The starting design is a 65-residue minibinder that sets two helices against its target, a bacterial protein with a mannosyl-glycoprotein endo-beta-N-acetylglucosamidase-like domain. Every structure and every effect on binding described here is predicted by computation, and none is measured.

Target sequence: MTKYILTISRMFAFVPFMAIPSTALIANIGSLNTAPVTSVVETVDELRQQKADAIDTYFRERSMPLHGTGMTFVLVAEKYGLDWRLLPAIGIRESSGGKAACGYNPFGWGSCKLSNFKSYEQAIESLGKNLGGANPNTARYYAGKSTMEKLYYYNGTVLPTYPDEVLAIMKKIETDMN

Starting binder sequence: MTEEEKRETVETLERIDAEIARLEAILESGKAGKEEEERIKRRLEELFRRRKALIQAWMEADAQE

Predicted structure:
């Protein structure tokens, strides 16, 4: 049996309302101090930066080559509708954050012979496109799937512990956020 | 990839996915004996590896364009 607090606030509903003191209210008309649009934009930008910093803190504390790509991971995740922790966690699990990367491919694609990315940012964009379902040829495995389902198709059928390992890294990245 | 290679890859993935579903249904039914279950699990592992390799080939082809 859980405790529940029911707060019932009943208005003294039909008390005749008094006129508000007219002098004080007139002075306050021009001082509406709400800028909710500006505050919302700052909060969104701050949250993006917090996520990027958490990713880069994880990389930097471990001397990982992927340090400095945090904002790319965040923006690519937003672009393709992915959890912001997913792609960096894959890179951490697959190549120790780029320490064992195939050139600029930190995500464990096949052999090192076929992944000729010109930058980490290009590799991040390509992986995000696929896992987000924007490649028509892989979409049936990734489009509209949960994070766990995406990890299942990415490597979880071959390595059954893989989805839980990546999720644990995702949780650790979020801990660095605060 | 040529158009013929793309078509063959789609057809192969469809066959692999259908066989995986069939074998998983047999395991879930509980009707296979122990040696038959072991054989099915080994076959599923082979099919999972093949499917992963083909999905990765699609990702690589997309990255090359």
């Amino acid at each position: 049996m859980t405790k529940y607090i029911l707060t019932i606030s009943r208005m003294f509903a039909f008390v005749p309302f008094m006129a508000i003191p007219s002098t004080a209210l007139i002075a306050n008309i021009g001082s509406l101090n709400t800028a909710p649009v500006t505050s919302v934009v700052e909060t969104v930008d701050e949250l993006r930066q917090q996520k990027a910093d958490a990713i880069d803190t994880y990389f930097r504390e471990r001397s990982m080559p992927l340090h400095g790509t945090g904002m790319t991971f965040v923006l690519v995740a937003e672009k393709y509708g992915l959890d912001w922790r997913l792609l960096p966690a894959i890179g951490i699990r697959e190549s120790s954050g780029g320490k064992a990367a195939c050139g600029y491919n930190p995500f464990g694609w096949g052999s090192c012979k076929l992944s000729n990315f010109k930058s980490y940012e290009q590799a991040i964009e390509s992986l995000g496109k696929n896992l987000g379902g924007a490649n028509p040829n892989t979409a049936r495995y990734y489009a509209g799937k949960s994070t766990m389902e995406k990890l299942y198709y990415y490597n979880g059928t071959v390595l059954p512990t893989y989805p839980d390992e990546v999720l644990a890294i995702m949780k650790k990245i979020e801990t660095d956020m605060n | 990839m040529t158009e013929e290679e793309k078509r063959e890859t789609v057809e192969t993935l469809e066959r692999i996915d259908a066989e995986i579903a069939r074998l998983e249904a047999i395991l879930e039914s509980g009707k296979a004996g122990k040696e038959e279950e072991e054989r099915i699990k080994r076959r599923l592992e082979e099919l999972f590896r093949r499917r992963k390799a083909l999905i990765q080939a699609w990702m690589e082809a997309d990255a090359q364009e």

From the binder's first helix, L13 and D17 meet target Y141, and D17 also pairs with target R140. The second helix covers a longer stretch. Its F48, R51, K52 and I55 lie along target Y141, Y142, Y153, N155, T157 and V158. Farther on, binder W58 rests on target N137 and T138, M59 and E60 meet target W109, and D62 pairs with target K129. Binder A63 and Q64 finish the interface at target F117 and L114. Each step changes the running best, initially this design, and is compared with it.

## Step 1: L13Y/E24D

The predicted effect of L13Y/E24D is strongly negative. In the starting design, binder L13 packs against target Y141, while E24 only grazes target Y152. The variant has no reliable placement on the target, so its new contacts cannot be read. A tyrosine may be too bulky for the space beside Y141, although the shorter acid at position 24 could also contribute.

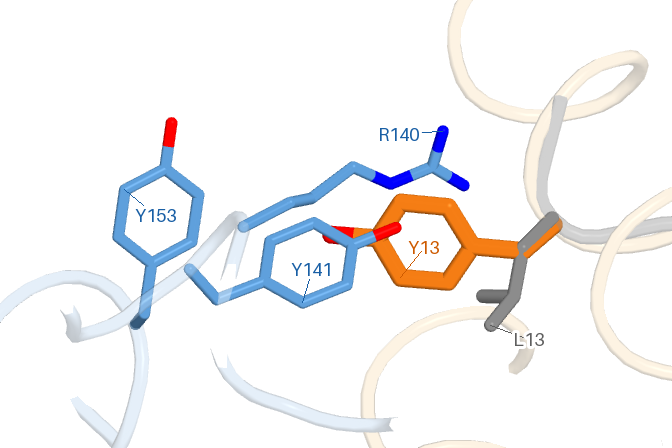
L13Y near target R140, Y141 and Y153, with the variant laid onto the earlier pose, the old side chain gray, the new one orange and target residues blue. Each close-up shows one of several predicted models, with close polar atoms joined by dashes; only those that persist from model to model count as bonds in the text.

## Step 2: D17F

D17F has a large negative predicted effect. Binder D17 forms a salt bridge with target R140 and both hydrogen-bonds to and packs against target Y141. Phenylalanine can supply neither polar interaction, which probably explains why the model no longer settles on a binding position.

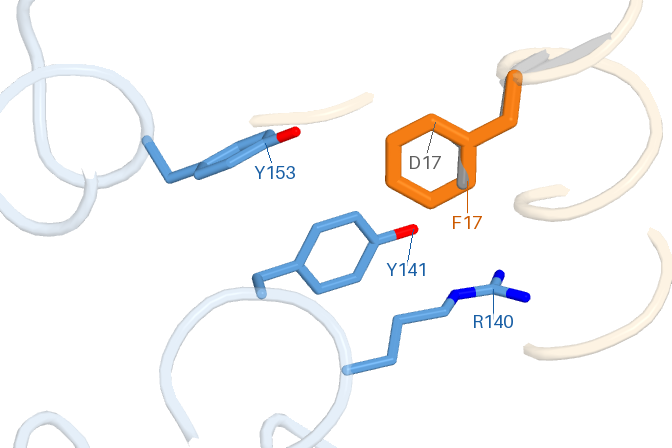
D17F beside target R140, Y141 and Y153, with the variant superimposed on the earlier pose.

## Step 3: D17E/R51F

For D17E/R51F, the predicted effect is sharply negative. Glutamate keeps the charge of binder D17 but extends it by a methylene group, possibly beyond the best spot for target R140 and Y141. Phenylalanine replaces the flexible binder R51, which lies against target Y141 and Y153, with a rigid ring. The resulting pose is uncertain, and either change could be responsible.

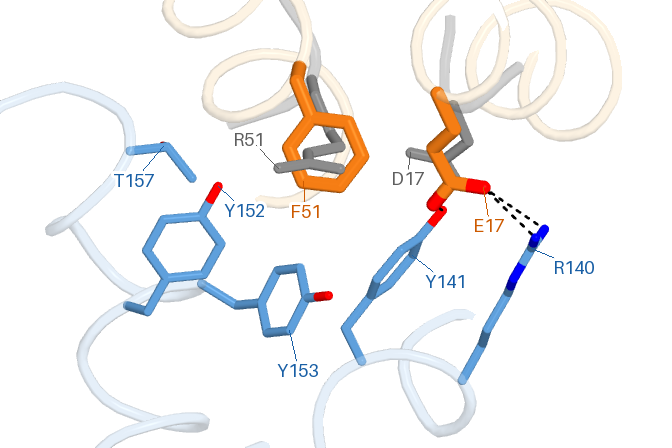
R51F and D17E with target R140, Y141, Y152, Y153 and T157.

## Step 4: M59V/Q64M

M59V/Q64M is strongly negative in its predicted effect. Binder M59 reaches target W109 and N130, and Q64 hydrogen-bonds to the backbone of target L114. Valine is shorter than methionine and less comfortable in a helix, while methionine lacks the amide of glutamine. Both contacts are thus at risk, and no dependable complex emerges to show which matters more.

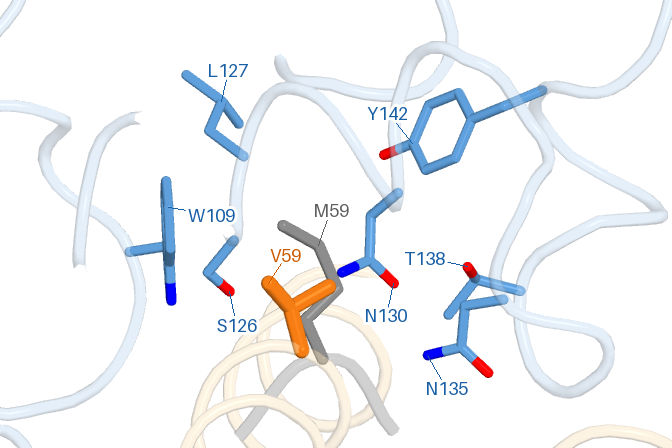
M59V among target W109, S126, L127, N130, N135, T138 and Y142.

## Step 5: K52H/A63S

With K52H/A63S, the predicted effect is heavily negative, and the binder's placement becomes unclear. Binder K52 hydrogen-bonds to target N155 and lays its chain against V158, an arrangement the shorter, stiffer histidine may not reproduce. Serine adds a polar hydroxyl where binder A63 meets the nonpolar ring of target F117. The pairing leaves these explanations unresolved.

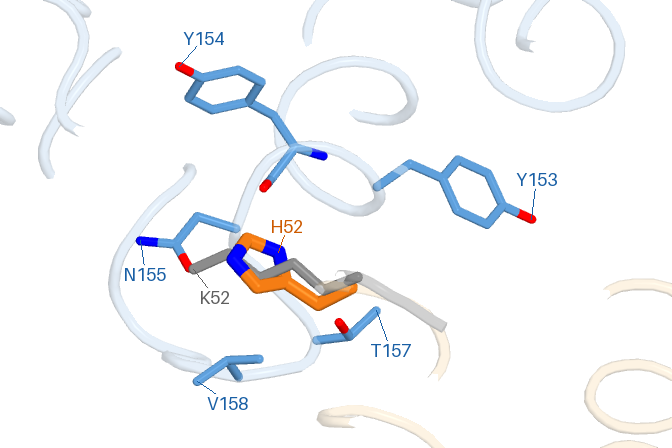
K52H near target Y153, Y154, N155, T157 and V158.

## Step 6: D62Y

The single change D62Y gives a strongly negative predicted effect. Binder D62 packs against target K129 and N135 and forms a salt bridge with the lysine. Tyrosine removes the charge and adds a large ring, and the variant cannot be positioned with confidence. The inference is that this site favors a compact acid, for its charge, its size or both.

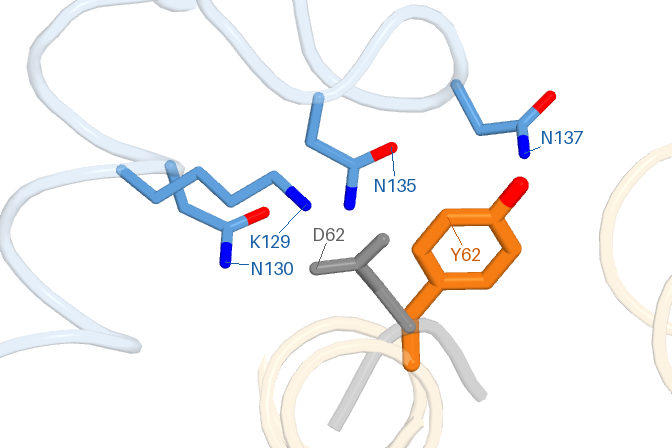
D62Y beside target K129, N130, N135 and N137.

## Step 7: L13I/R51A

L13I/R51A carries a large negative predicted effect. Both original binder residues pack against target Y141, and R51 also touches Y153. Isoleucine moves the branch of leucine closer to the backbone, and alanine removes nearly all of the arginine side chain. Disturbing two neighbors of Y141 at once may be why no convincing pose remains, but neither change is isolated.

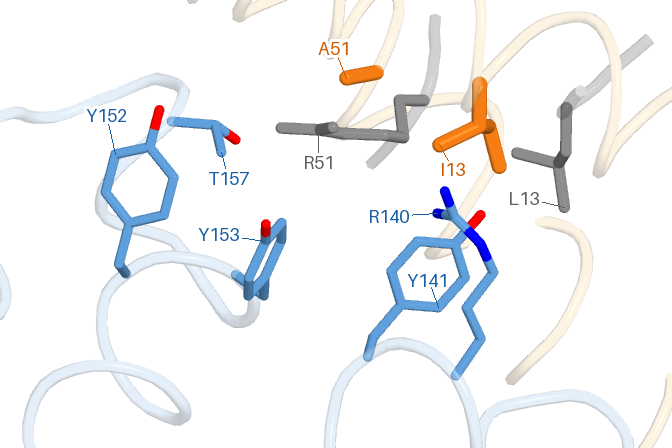
R51A and L13I with target R140, Y141, Y152, Y153 and T157.

## Step 8: A63I

The predicted effect of A63I is negative by a wide margin. Binder A63 packs against target F117, and isoleucine keeps that contact while also reaching target S126. The contacts alone do not explain the loss. A bulky, branched residue may crowd the site or strain the end of the helix, so an added contact need not be a gain.

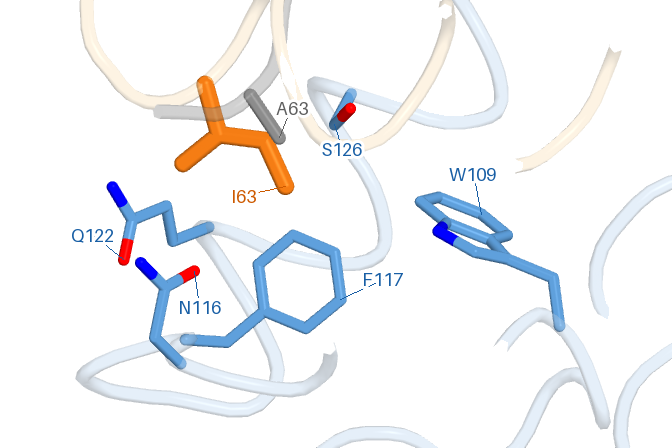
A63I near target W109, N116, F117, Q122 and S126.

## Step 9: R49E/K52L

R49E/K52L is about neutral in its predicted effect. Binder position 49 only brushes target V158, whichever charge it carries. L52 gives up the lysine's hydrogen bond to target N155 but still packs against V158, and binder M59 gains a contact with target Y154. The hydrogen bond appears dispensable in this combination, perhaps because nonpolar packing makes up for it. The starting design remains the running best.

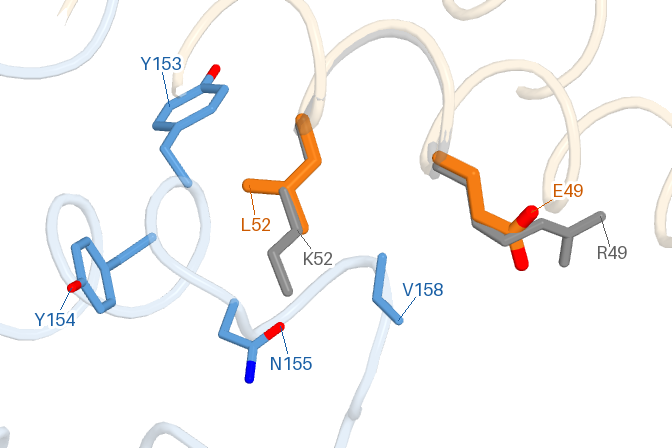
K52L and R49E with target Y153, Y154, N155 and V158.

## Step 10: Q56T/M59L

For Q56T/M59L the predicted effect is strongly negative, with no trustworthy pose. Binder Q56 lightly touches target G108, W109 and G110, next to the spot where M59 packs against W109 and N130. Both replacements are shorter and branch earlier, so they may fit poorly around the tryptophan. Threonine also favors helices less than glutamine does. This step cannot divide the loss between them.

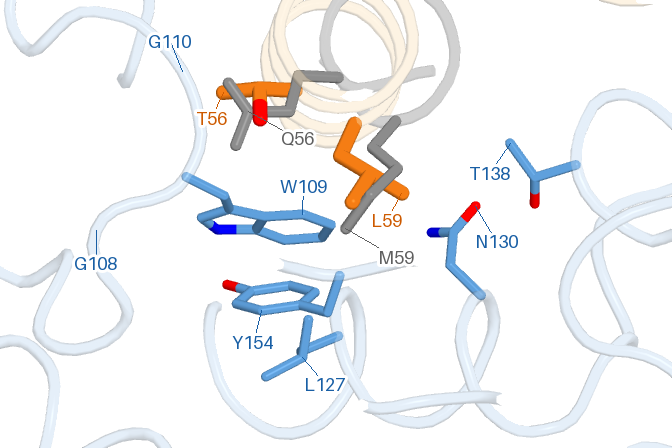
M59L and Q56T among target G108, W109, G110, L127, N130, T138 and Y154.

## Step 11: W58L

W58L has a large positive predicted effect. Leucine packs against the same target residues as the tryptophan, N137 and T138. The new contacts appear on the binder's first helix, where V10 now meets target N137 and E14 forms a salt bridge with target R140. A plausible reading is that the smaller side chain lets that helix settle closer while preserving the local packing. This variant becomes the running best, and L58 is carried forward.

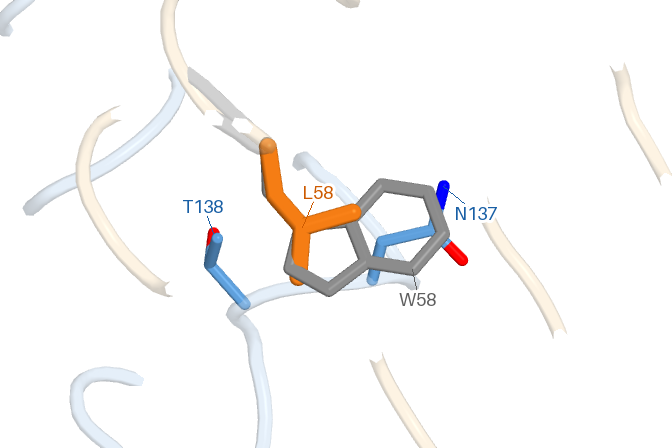
W58L against target N137 and T138.

## Step 12: R49Y/R51N

The predicted effect of R49Y/R51N is close to nil. Binder Y49 packs against target V158, which the arginine only skimmed. N51 draws back from target Y141 and Y153, touching them and T157 lightly. Elsewhere, binder E60 gains a contact with target G110, and the salt bridge from binder E14 to target R140 disappears. Gains and losses may cancel, and neither change is kept.

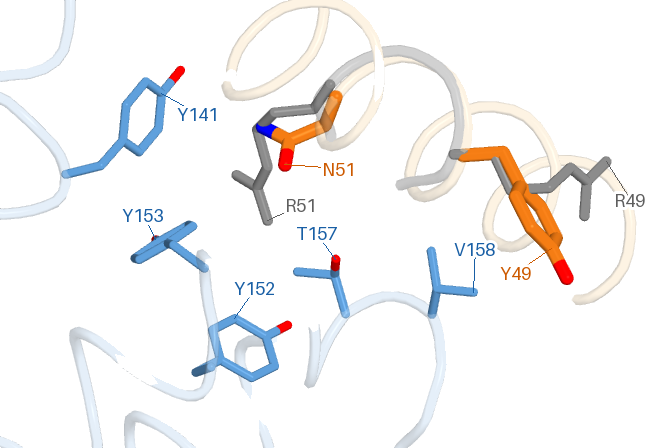
R51N and R49Y with target Y141, Y152, Y153, T157 and V158.

## Step 13: I55V

I55V leaves predicted binding essentially unchanged. Binder I55 packs against target Y141 and Y142, whereas valine, one carbon smaller, packs against T138 and Y141. Both are branched and nonpolar and both cover Y141, which may be why they serve about equally well. The running best retains I55.

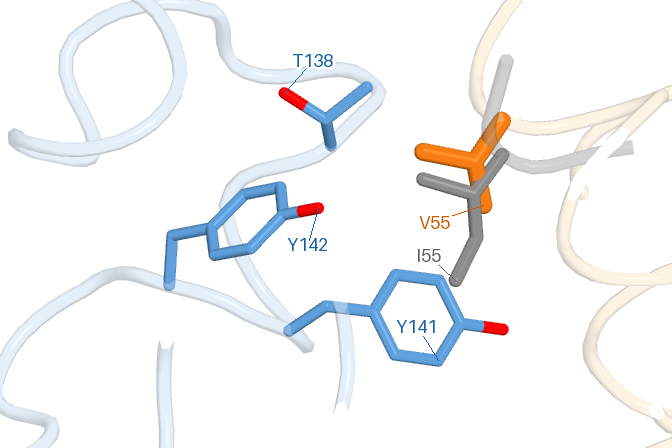
I55V beside target T138, Y141 and Y142.

## Step 14: M59L

Made alone on the running best, M59L has a negative predicted effect. Leucine keeps the methionine's contacts with target W109 and N130 and adds one with T138, so lost partners do not account for the result. The flexible, unbranched methionine may simply fit this space better. That reading agrees with the losses in steps 4 and 10, which also put branched residues here, though alongside other changes. M59 stays.

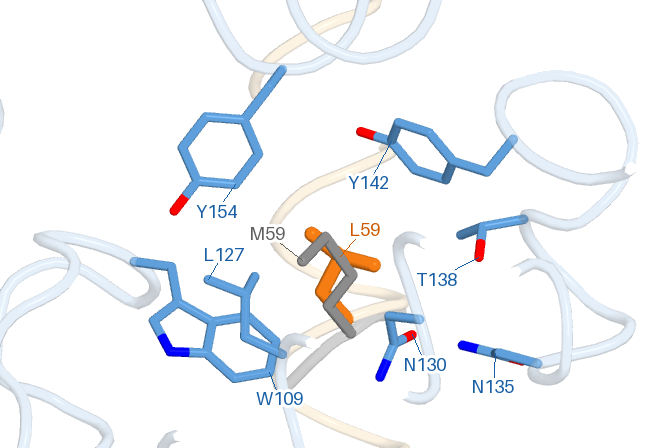
M59L among target W109, L127, N130, N135, T138, Y142 and Y154.

## Step 15: L58N/Q64F

The predicted effect of L58N/Q64F is strongly negative. Binder N58 still touches target N137 and gains a backbone hydrogen bond with target N135, but loses the leucine's packing against T138. Binder Q64, which in the running best hydrogen-bonds to target N116, gives way to a ring lying against S115, N116 and F117. Trading a nonpolar residue for a polar one at position 58 may be costly, but the ring at position 64 could equally be involved.

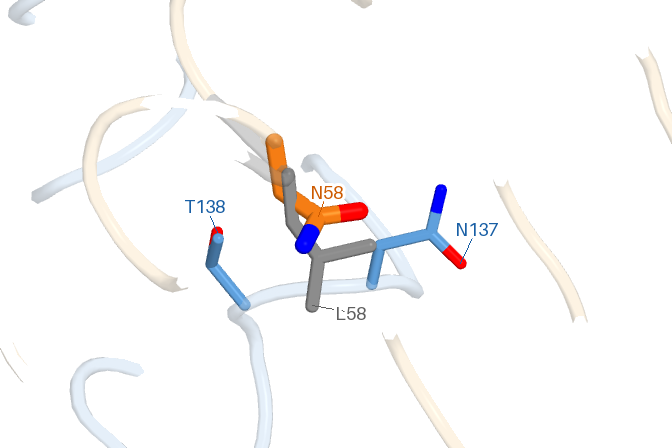
L58N against target N137 and T138.

## Step 16: R51Q/Q64N

R51Q/Q64N gives a positive predicted effect. Binder Q51 only lightly touches target Y141, Y153 and T157, where arginine packed against the tyrosines. N64 loses the hydrogen bond to target N116 and finds no lasting partner. These thinner contacts do not explain the gain. Removing a positive charge in the region of target R140 might help, although the other replacements of R51, each paired with a second change, brought no gain. Neither change can be credited alone, and both are carried forward.

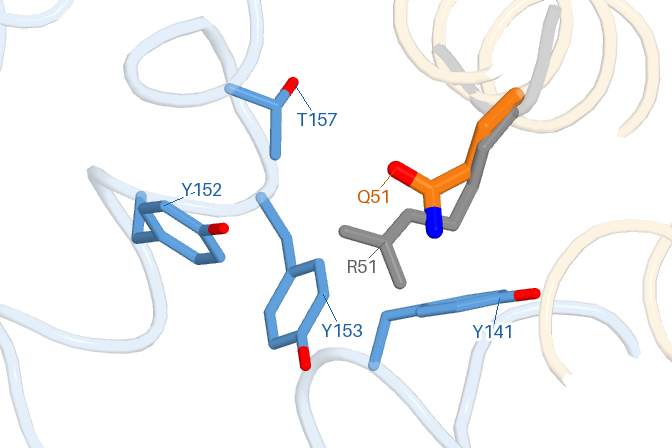
R51Q near target Y141, Y152, Y153 and T157.

## The final design and what the target favors

The best design overall is R51Q/W58L/Q64N. It has a confidently modelled interface and is predicted to bind far better than the starting design.

Final binder sequence: MTEEEKRETVETLERIDAEIARLEAILESGKAGKEEEERIKRRLEELFRRQKALIQALMEADANE

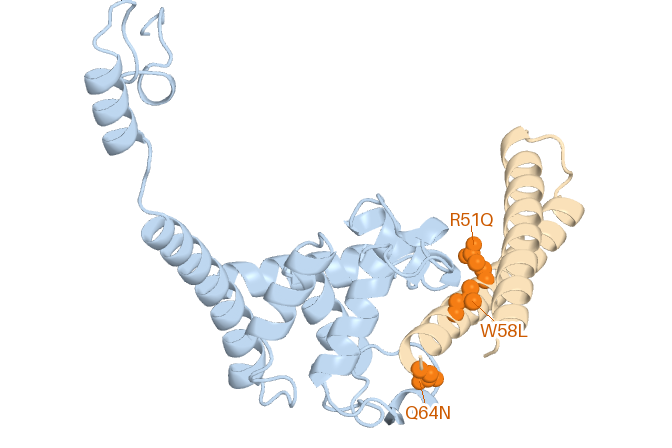
The final complex, with the target pale blue, the binder pale orange and the side chains that differ from the start as orange spheres.

Around target R140 and Y141, the predictions favor aspartate at binder position 17, with E14 as a further partner for the arginine. Binder L13 and a branched nonpolar residue at 55, either isoleucine or valine, cover Y141. At position 58, leucine is favored over tryptophan against target N137 and T138, the clearest gain from a single change.

Toward the binder's C terminus, the predictions favor a flexible methionine at 59 against target W109 and N130, aspartate at 62 opposite target K129, and a small alanine at 63 against target F117. Binder V10, F48, Q56 and E60 add packing, though none is tested alone. Positions 49 and 52 tolerate some substitutions near target V158, and the best design needs neither close packing from position 51 nor a steady contact from 64.

The changes to avoid, on these predictions, are aromatic rings in place of the acids at 17 and 62, branching at 59 and extra bulk at 63. Replacing L13 or making position 58 polar also calls for caution, although that evidence comes only from paired changes.